Scientist: The target is a DUF1415 family protein from Polyangiaceae, possibly just one domain of it: MAALEPMIRGKLASHPDAPAFAAEVLRVHRRYATEIVQAHALCPFVRDVDVAFGKFCVMLDHEPDLDATREAVIDAKSNVLHVVFPLALPPSNVFERFASTLLARLQGAFAEAPVMAAFHPELVGDRDAAHRLVGLLRRAPDPFVQFIPAGVHEGGTVFASSVEEFEASAVDRSELNFQKLRGEPIEALLTRAQEIRADRDRAYARFADLRG

The starting design is a 93-residue minibinder: MIFTFIFGPTYQQLLNILLRLIRRNKMGTEEKAEKAERNYEALFGGDDEEALEELADIVRDVYEANRETASERELRALEILYDEIEERIEERR

Backbone model:
């Protein structure tokens, strides 16, 4: 494991099993990054998860908390931050609203507007259009949000010449992934996502008193 | 190199493109931008069909107003947003 040490936050952060649980969370999410994102080349800027896994914050609350999450994002001071909610599973639309609200609450906290994407194991999507496929691709093993708090350029990765260009180019990315994944590749991806969630469920079972 | 998950647009990114086009065109108004922001919440599973219909009308109007000047990507983003709104309306039936 060459990843940065995770931040552990939330009401259960002081639980004696929190470090061991967070380690399992990171292991499971590394599987998603490797076996879904990298294996299918879904992200053009990363070819080796072991080099570029990024920073994780594991939020140990049974419900996502706006104030605590906002503080964690600001405190992380990281080029890329993954904020994971392994103890919560609100409906996917509720989580997307939480993420949207969180992004709004982060406006003005950074010199540039942060870039954010939301992930959820049951995110709505289908195979019939490029933009709807995105939901299937973002079915991570836990609800999580990815932030690039220093903006597009200052995050150490050059995505585009501006936020506007970055937003517009995301349409191209969904089309490329749609063409790449037509047919059996998307079915293999979805099967692997289910296998990773099964691993998650087995791994998390040892921490039942955290999970409540 | 920082690991990032760039798979396609989010609803927030689609809204941002819509708002930018509203404000770029001198025929657009801040009233239209405010309506878009207000009605956008219906995309997150709200049961407000009127809000979705108003948002669809706004997207269509902005598309036509910018048809000749917006980039192909921007127009495609509006087409995506419109398709998403229509899907939400159909789900309620």
């Amino acid at each position: 494991m060459a990843a940065l040490e995770p931040m552990i936050r939330g009401k259960l952060a002081s639980h004696p099993d929190a470090p061991a649980f967070a380690a399992e969370v990171l292991r499971v999410h590394r599987r998603y990054a490797t076996e879904i994102v990298q294996a299918h080349a879904l992200c053009p800027f990363v070819r080796d998860v072991d080099v570029a896994f990024g920073k994780f914050c594991v939020m140990l609350d049974h419900e996502p908390d706006l104030d605590a999450t906002r503080e964690a994002v600001i405190d992380a001071k990281s080029n890329v931050l993954h904020v994971v909610f392994p103890l919560a599973l609100p409906p996917s639309n509720v989580f997307e609203r939480f993420a949207s609200t969180l992004l709004a609450r982060l406006q003005g906290a950074f010199a540039e507007a942060p870039v954010m994407a939301a992930f959820h194991p049951e995110l709505v999507g289908d195979r019939d259009a490029a933009h709807r496929l995105v939901g299937l691709l973002r079915r991570a093993p836990d609800p999580f949000v990815q932030f690039i708090p220093a903006g597009v350029h200052e995050g150490g990765t050059v995505f585009a010449s501006s936020v506007e260009e970055f937003e517009a180019s995301a349409v191209d990315r969904s089309e490329l992934n749609f063409q790449k994944l037509r047919g059996e590749p998307i079915e293999a991806l979805l099967t692997r996502a289910q296998e990773i969630r099964a691993d998650r469920d087995r791994a998390y079972a040892r921490f039942a008193d955290l999970r409540g | 190199m920082i690991f990032t998950f760039i798979f396609g647009p989010t609803y927030q990114q689609l809204l941002n493109i819509l708002l930018r086009l509203i404000r770029r065109n001198k025929m657009g108004t801040e009233e239209k931008a405010e309506k878009a922001e207000r009605n956008y919440e219906a995309l997150f599973g709200g049961d407000d069909e009127e809000a979705l219909e108003e948002l669809a009308d706004i997207v269509r109007d902005v598309y036509e107003a910018n048809r000749e000047t917006a980039s192909e990507r921007e127009l495609r983003a509006l087409e995506i947003l419109y398709d998403e709104i229509e899907e939400r309306i159909e789900e309620r039936r």

How does it sit?

Colleague: Every structure and effect here is a prediction, with no binding measurements behind it. The binder's N-terminal loop lies along the target, with F3, F5 and F7 against largely hydrophobic surfaces. Its helix 1 meets target E167, helix 2 meets target E96 and R97, and helix 4 reaches target H131, R132 and V171.

Scientist: In which direction do F5K and F44K together push binding?

Colleague: Sharply downward, by prediction, so the starting design remains the current lead. Binder F5 nestles among target Y32, V37, H82, F119 and F144, while binder F44 rests on target E96, R97 and S100. The mutant has no reliable pose. Burying a charge among those rings is plausibly costly, but neither replacement is tested alone.

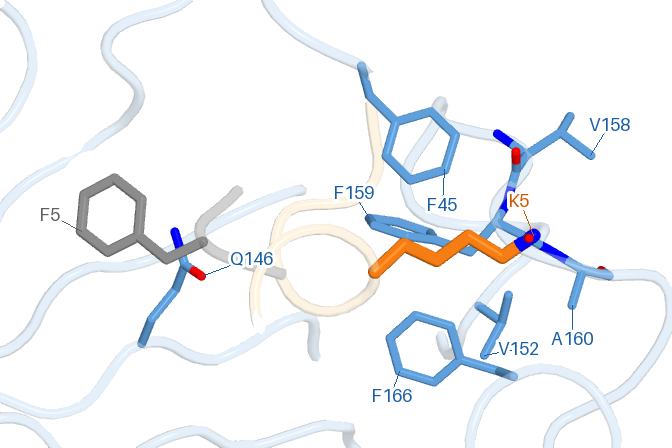
Binder F5K near target F45, Q146 and F159, with the mutant laid onto the earlier pose, the old side chain gray, the new one orange and target residues blue. Dashes in these pictures mark polar contacts in a single prediction; the description keeps to bonds found in a majority of the models.

Scientist: If Y11K is introduced, what happens to binding?

Colleague: Predicted binding stays put, and Y11K is set aside. In helix 1, the tyrosine makes no lasting contact. Lysine forms a salt bridge with target E96, but binder E41 loses its own with target R97, so the changes may cancel.

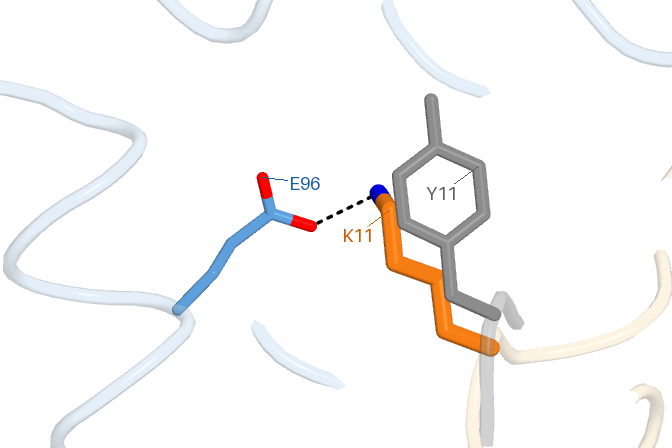
Binder Y11K with target E96.

Scientist: Would R76A, I80N, E84I and E87L likely compromise the hold on the target?

Colleague: Unlikely; the predicted hold tightens, and this mutant becomes the current lead. All four lie in helix 4. A76 gives up arginine's salt bridge with target E175. N80 trades packing on target V171 for a hydrogen bond to target H131, while I84 still packs on that histidine without glutamate's hydrogen bond. L87 rests on target R132, which E87 only grazed. This comparison cannot divide the credit.

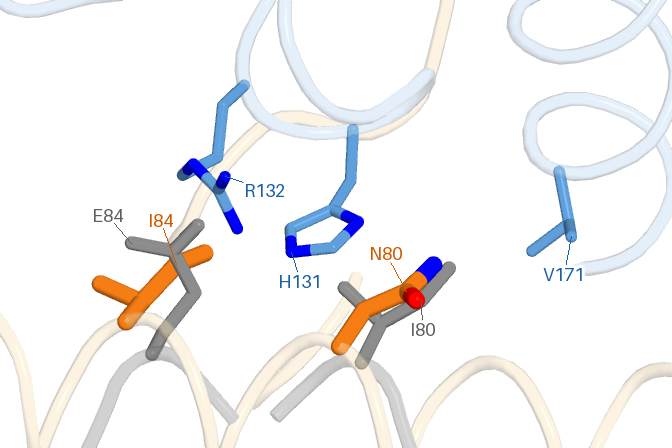
Binder I80N and E84I with target H131, R132 and V171.

Scientist: Which way does reversing one of those, L87E, push binding?

Colleague: Far downward in the prediction, so leucine stays. Glutamate still packs on target R132 and adds a salt bridge, but binder D83 loses both its bridge to R132 and its hydrogen bond to target H131. The neighboring acids may compete, whereas leucine can lie along the arginine's hydrocarbon stem without disturbing D83.

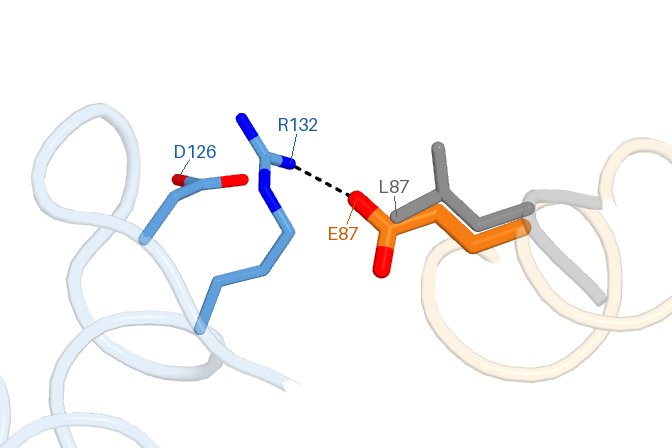
Binder L87E with target D126 and R132.

Scientist: What happens to binding with N80S?

Colleague: It is predicted to hold steady, and the current lead keeps asparagine. Serine preserves both the packing and the hydrogen bond with target H131, suggesting that either small polar side chain can do this job.

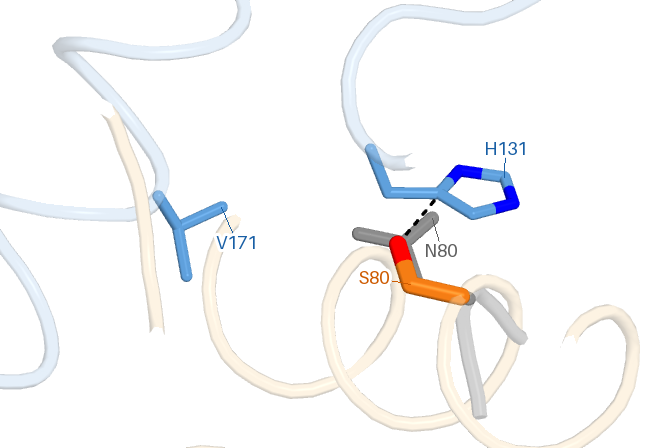
Binder N80S with target H131 and V171.

Scientist: Would I2L with I17F compromise the hold?

Colleague: Yes, the predicted hold weakens, and neither is kept. In the N-terminal loop, I2 packs on target V80, T157 and F159, of which leucine retains only V80. In helix 1, F17 packs on target E167, A168 and V171, where isoleucine made only glancing contact. That extra packing brings no net gain, though either replacement could be responsible.

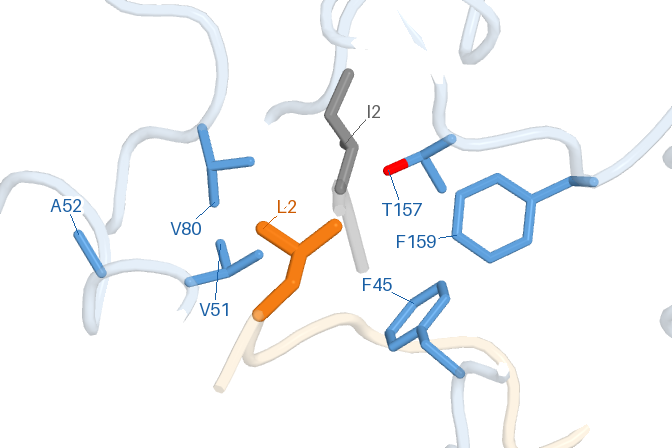
Binder I2L near target V80, T157 and F159, with the old binder laid onto the new pose.

Scientist: In which direction does I6S push binding?

Colleague: Upward, by prediction, and S6 joins the current lead. Isoleucine packs on target F166. Serine lies against target F45 instead, keeps the backbone hydrogen bond to target R173 and adds another through its side chain. A small polar residue appears to suit this stretch of loop.

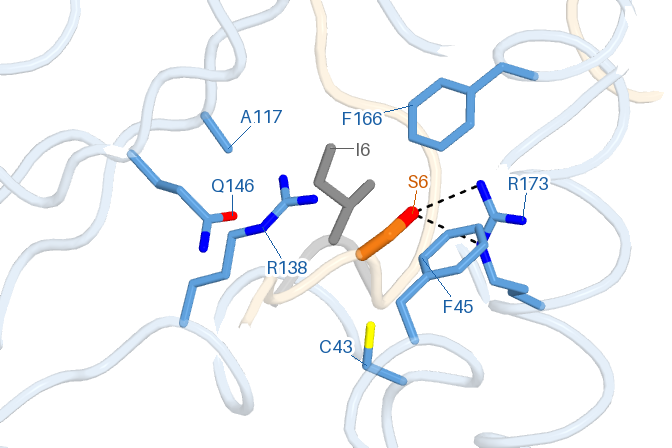
Binder I6S with target F45, F166 and R173.

Scientist: Suppose I2G and Y11K go in together. What happens?

Colleague: Predicted binding increases, and both are carried forward. Glycine gives up isoleucine's packing on target N79, V80 and F159, leaving only light contact. K11 bridges to target E96, which tyrosine merely brushed. Meanwhile, binder F3 gains a backbone hydrogen bond to target H82, and binder T4 gains packing on target F45 and a hydrogen bond to target Q146. Glycine may let the loop settle better. Y11K alone was neutral, but in an earlier design, so the credit remains uncertain.

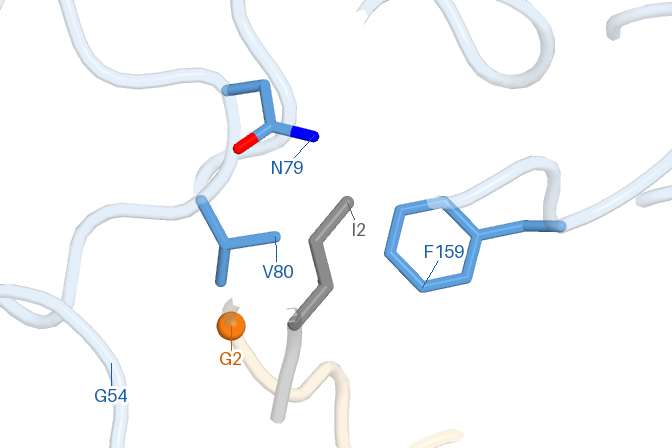
Binder I2G with target G54, N79, V80 and F159.

Scientist: Would N80V compromise the hold?

Colleague: Yes, severely in the prediction, so N80 stays. Valine still packs on target H131, but its side chain cannot hydrogen bond. Since serine kept that bond and was tolerated, polarity seems to matter here.

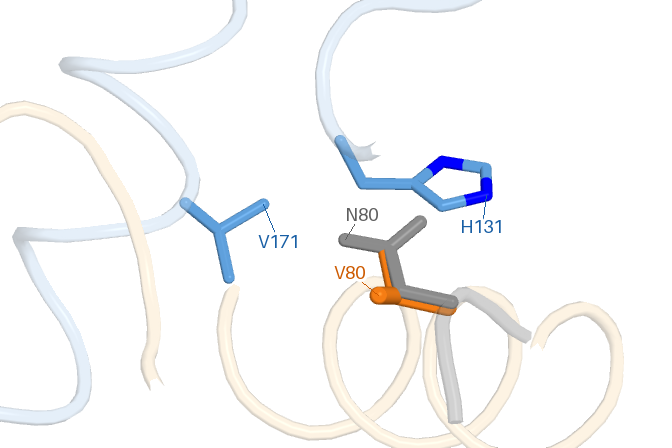
Binder N80V with target H131 and V171.

Scientist: Where do G2N, S6A, D83N and L87H push binding?

Colleague: Steeply downward, as modelled, and none is kept. N2 packs on target V80, while the hydrogen bonds from binder F3 and T4 to target H82 and Q146 disappear. A6 loses serine's bonds to target R173. N83 still touches target H131, but without the hydrogen bond or the salt bridge to target R132. H87 leaves R132 and only skims target V124. With both loop and helix 4 disturbed, no single replacement takes the blame.

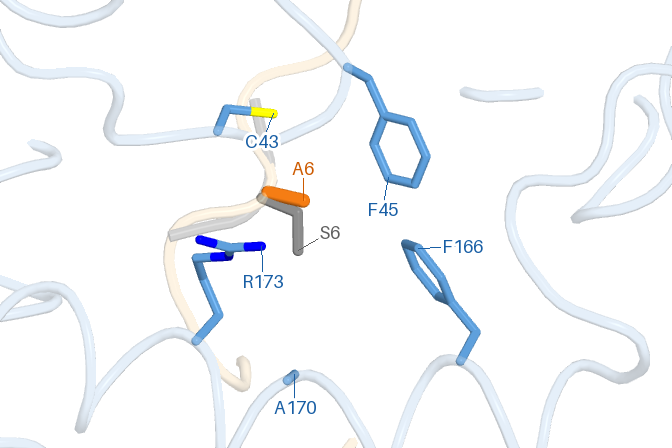
Binder S6A with target F45, F166 and R173.

Scientist: What happens if A76R restores the original arginine?

Colleague: Predicted binding barely moves, and alanine stays. Arginine packs on target V171, which alanine hardly reaches, but the earlier salt bridge with target E175 does not return. This position seems to contribute little.

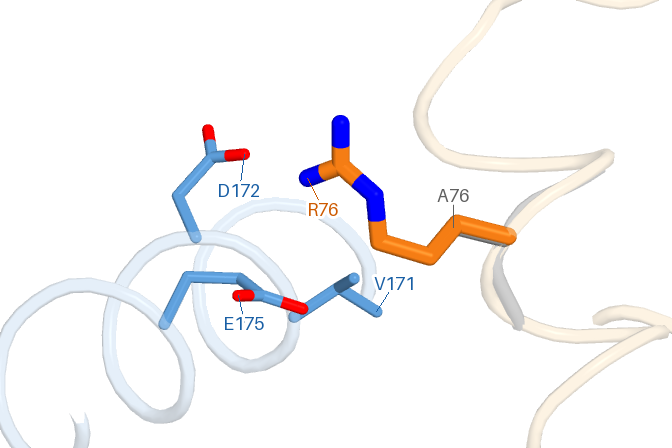
Binder A76R with target V171, D172 and E175.

Scientist: Would T4S with E74K loosen the hold?

Colleague: Unlikely; the predicted hold stays about the same, as does the current lead. Serine keeps the hydrogen bond to target Q146 but loses threonine's packing on target F45, I148 and F159. In helix 4, K74 bridges to target E164, where glutamate had no stable contact. The effects may offset each other, or both may be small.

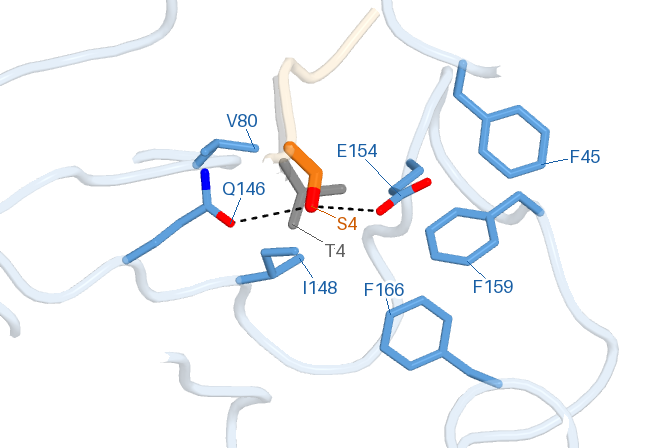
Binder T4S with target F45, Q146, I148 and F159.

Scientist: In which direction do F7L, P9L, G45Q and N80Q push binding?

Colleague: Downward, by prediction, so all are dropped. L7 keeps target L42, C43 and L137, but loses phenylalanine's other packing and its backbone bonds to target S174 and N177. L9 adds target E167 to proline's contacts with A170 and V171. Q45, in the loop after helix 2, loses glycine's backbone bond to target R97. Q80 loses the hydrogen bond to target H131, echoing valine, though its share is not isolated.

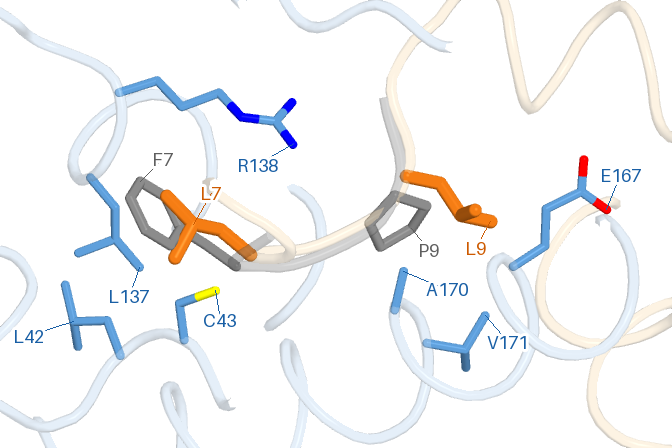
Binder F7L and P9L with target L42, C43, L137, E167, A170 and V171.

Scientist: And what happens with F7L alone?

Colleague: Predicted binding stays put, and the current lead keeps phenylalanine. Leucine retains packing on target L42 and L137 and the backbone bond to target N177, while losing contacts that include target V37 and F119. Binder S6 also loses its side-chain bond to target R173. The contacts don't explain why this costs so little. The previous decline probably involves the other replacements.

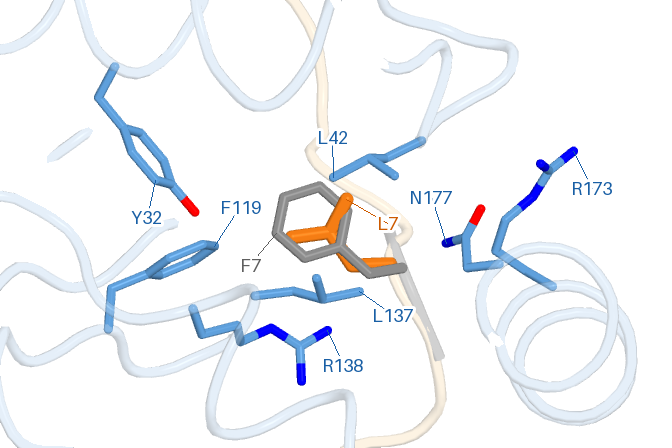
Binder F7L with target L42, F119, L137 and N177.

Scientist: Would P9L, K11Y, F44W and D83A compromise the hold?

Colleague: Yes, the predicted loss is large, and none is kept. The mutant has no dependable pose, so only the old contacts are known: P9 on target A170 and V171, K11 with target E96, F44 against target E96, R97 and S100, and D83 with target H131 and R132. Tryptophan may crowd its site, and alanine cannot replace aspartate's polar bonds, but the cause is unresolved.

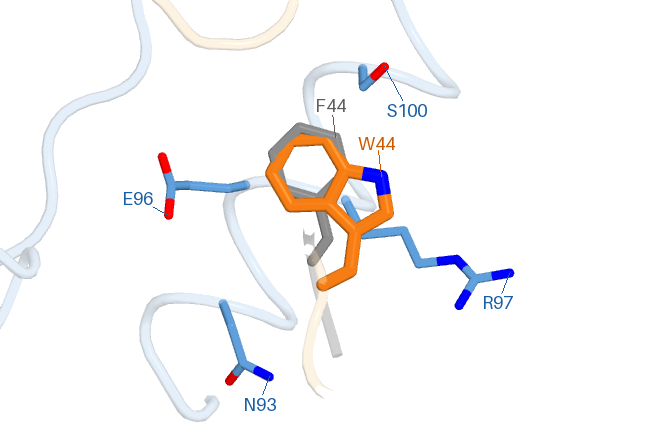
Binder F44W with target N93, E96, R97 and S100.

Scientist: Which way do I17F, E41Y, N80H and I84K push binding?

Colleague: Far downward in the prediction, leaving the current lead unchanged. Again, no trustworthy pose emerges. I17 only brushes the target, but E41Y removes the charge that pairs with target R97, and N80H and I84K alter residues holding target H131. Any of the four could contribute.

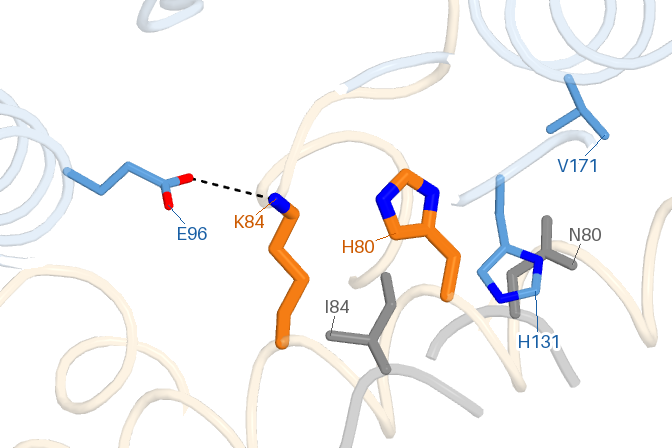
Binder N80H and I84K with target E96, H131 and V171.

Scientist: Which design comes out best overall?

Colleague: The one carrying I2G, I6S, Y11K, R76A, I80N, E84I and E87L. Its predicted binding is far better than the start's, with a confidently modelled interface: MGFTFSFGPTKQQLLNILLRLIRRNKMGTEEKAEKAERNYEALFGGDDEEALEELADIVRDVYEANRETASERELAALENLYDIIELRIEERR

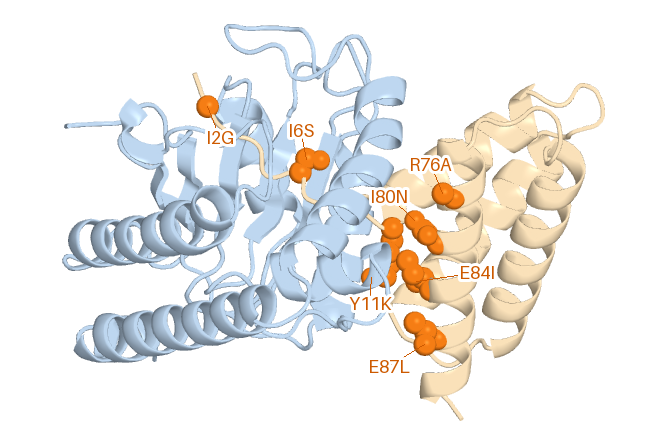
The whole final complex, with the target pale blue, the binder pale orange and side chains that differ from the start as orange spheres.

Scientist: So what does this target want from a binder?

Colleague: The predictions favor an N-terminal loop that lays F3, F5 and a hydrophobic residue at 7, phenylalanine or leucine, against the target's nonpolar surfaces. Serine beats isoleucine at binder position 6, and glycine at 2 with lysine at 11 helps as a pair. Binder E41 and F44 sit against target R97, though neither is tested alone.

Around target H131 and R132, the predictions favor a small hydrogen-bonding side chain at binder position 80, leucine at 87, and probably aspartate at 83, with isoleucine at 84 compatible. Avoid valine at 80, glutamate at 87 and lysines at 5 and 44 together. A new salt bridge is no guarantee of better predicted binding, especially when it displaces an existing one.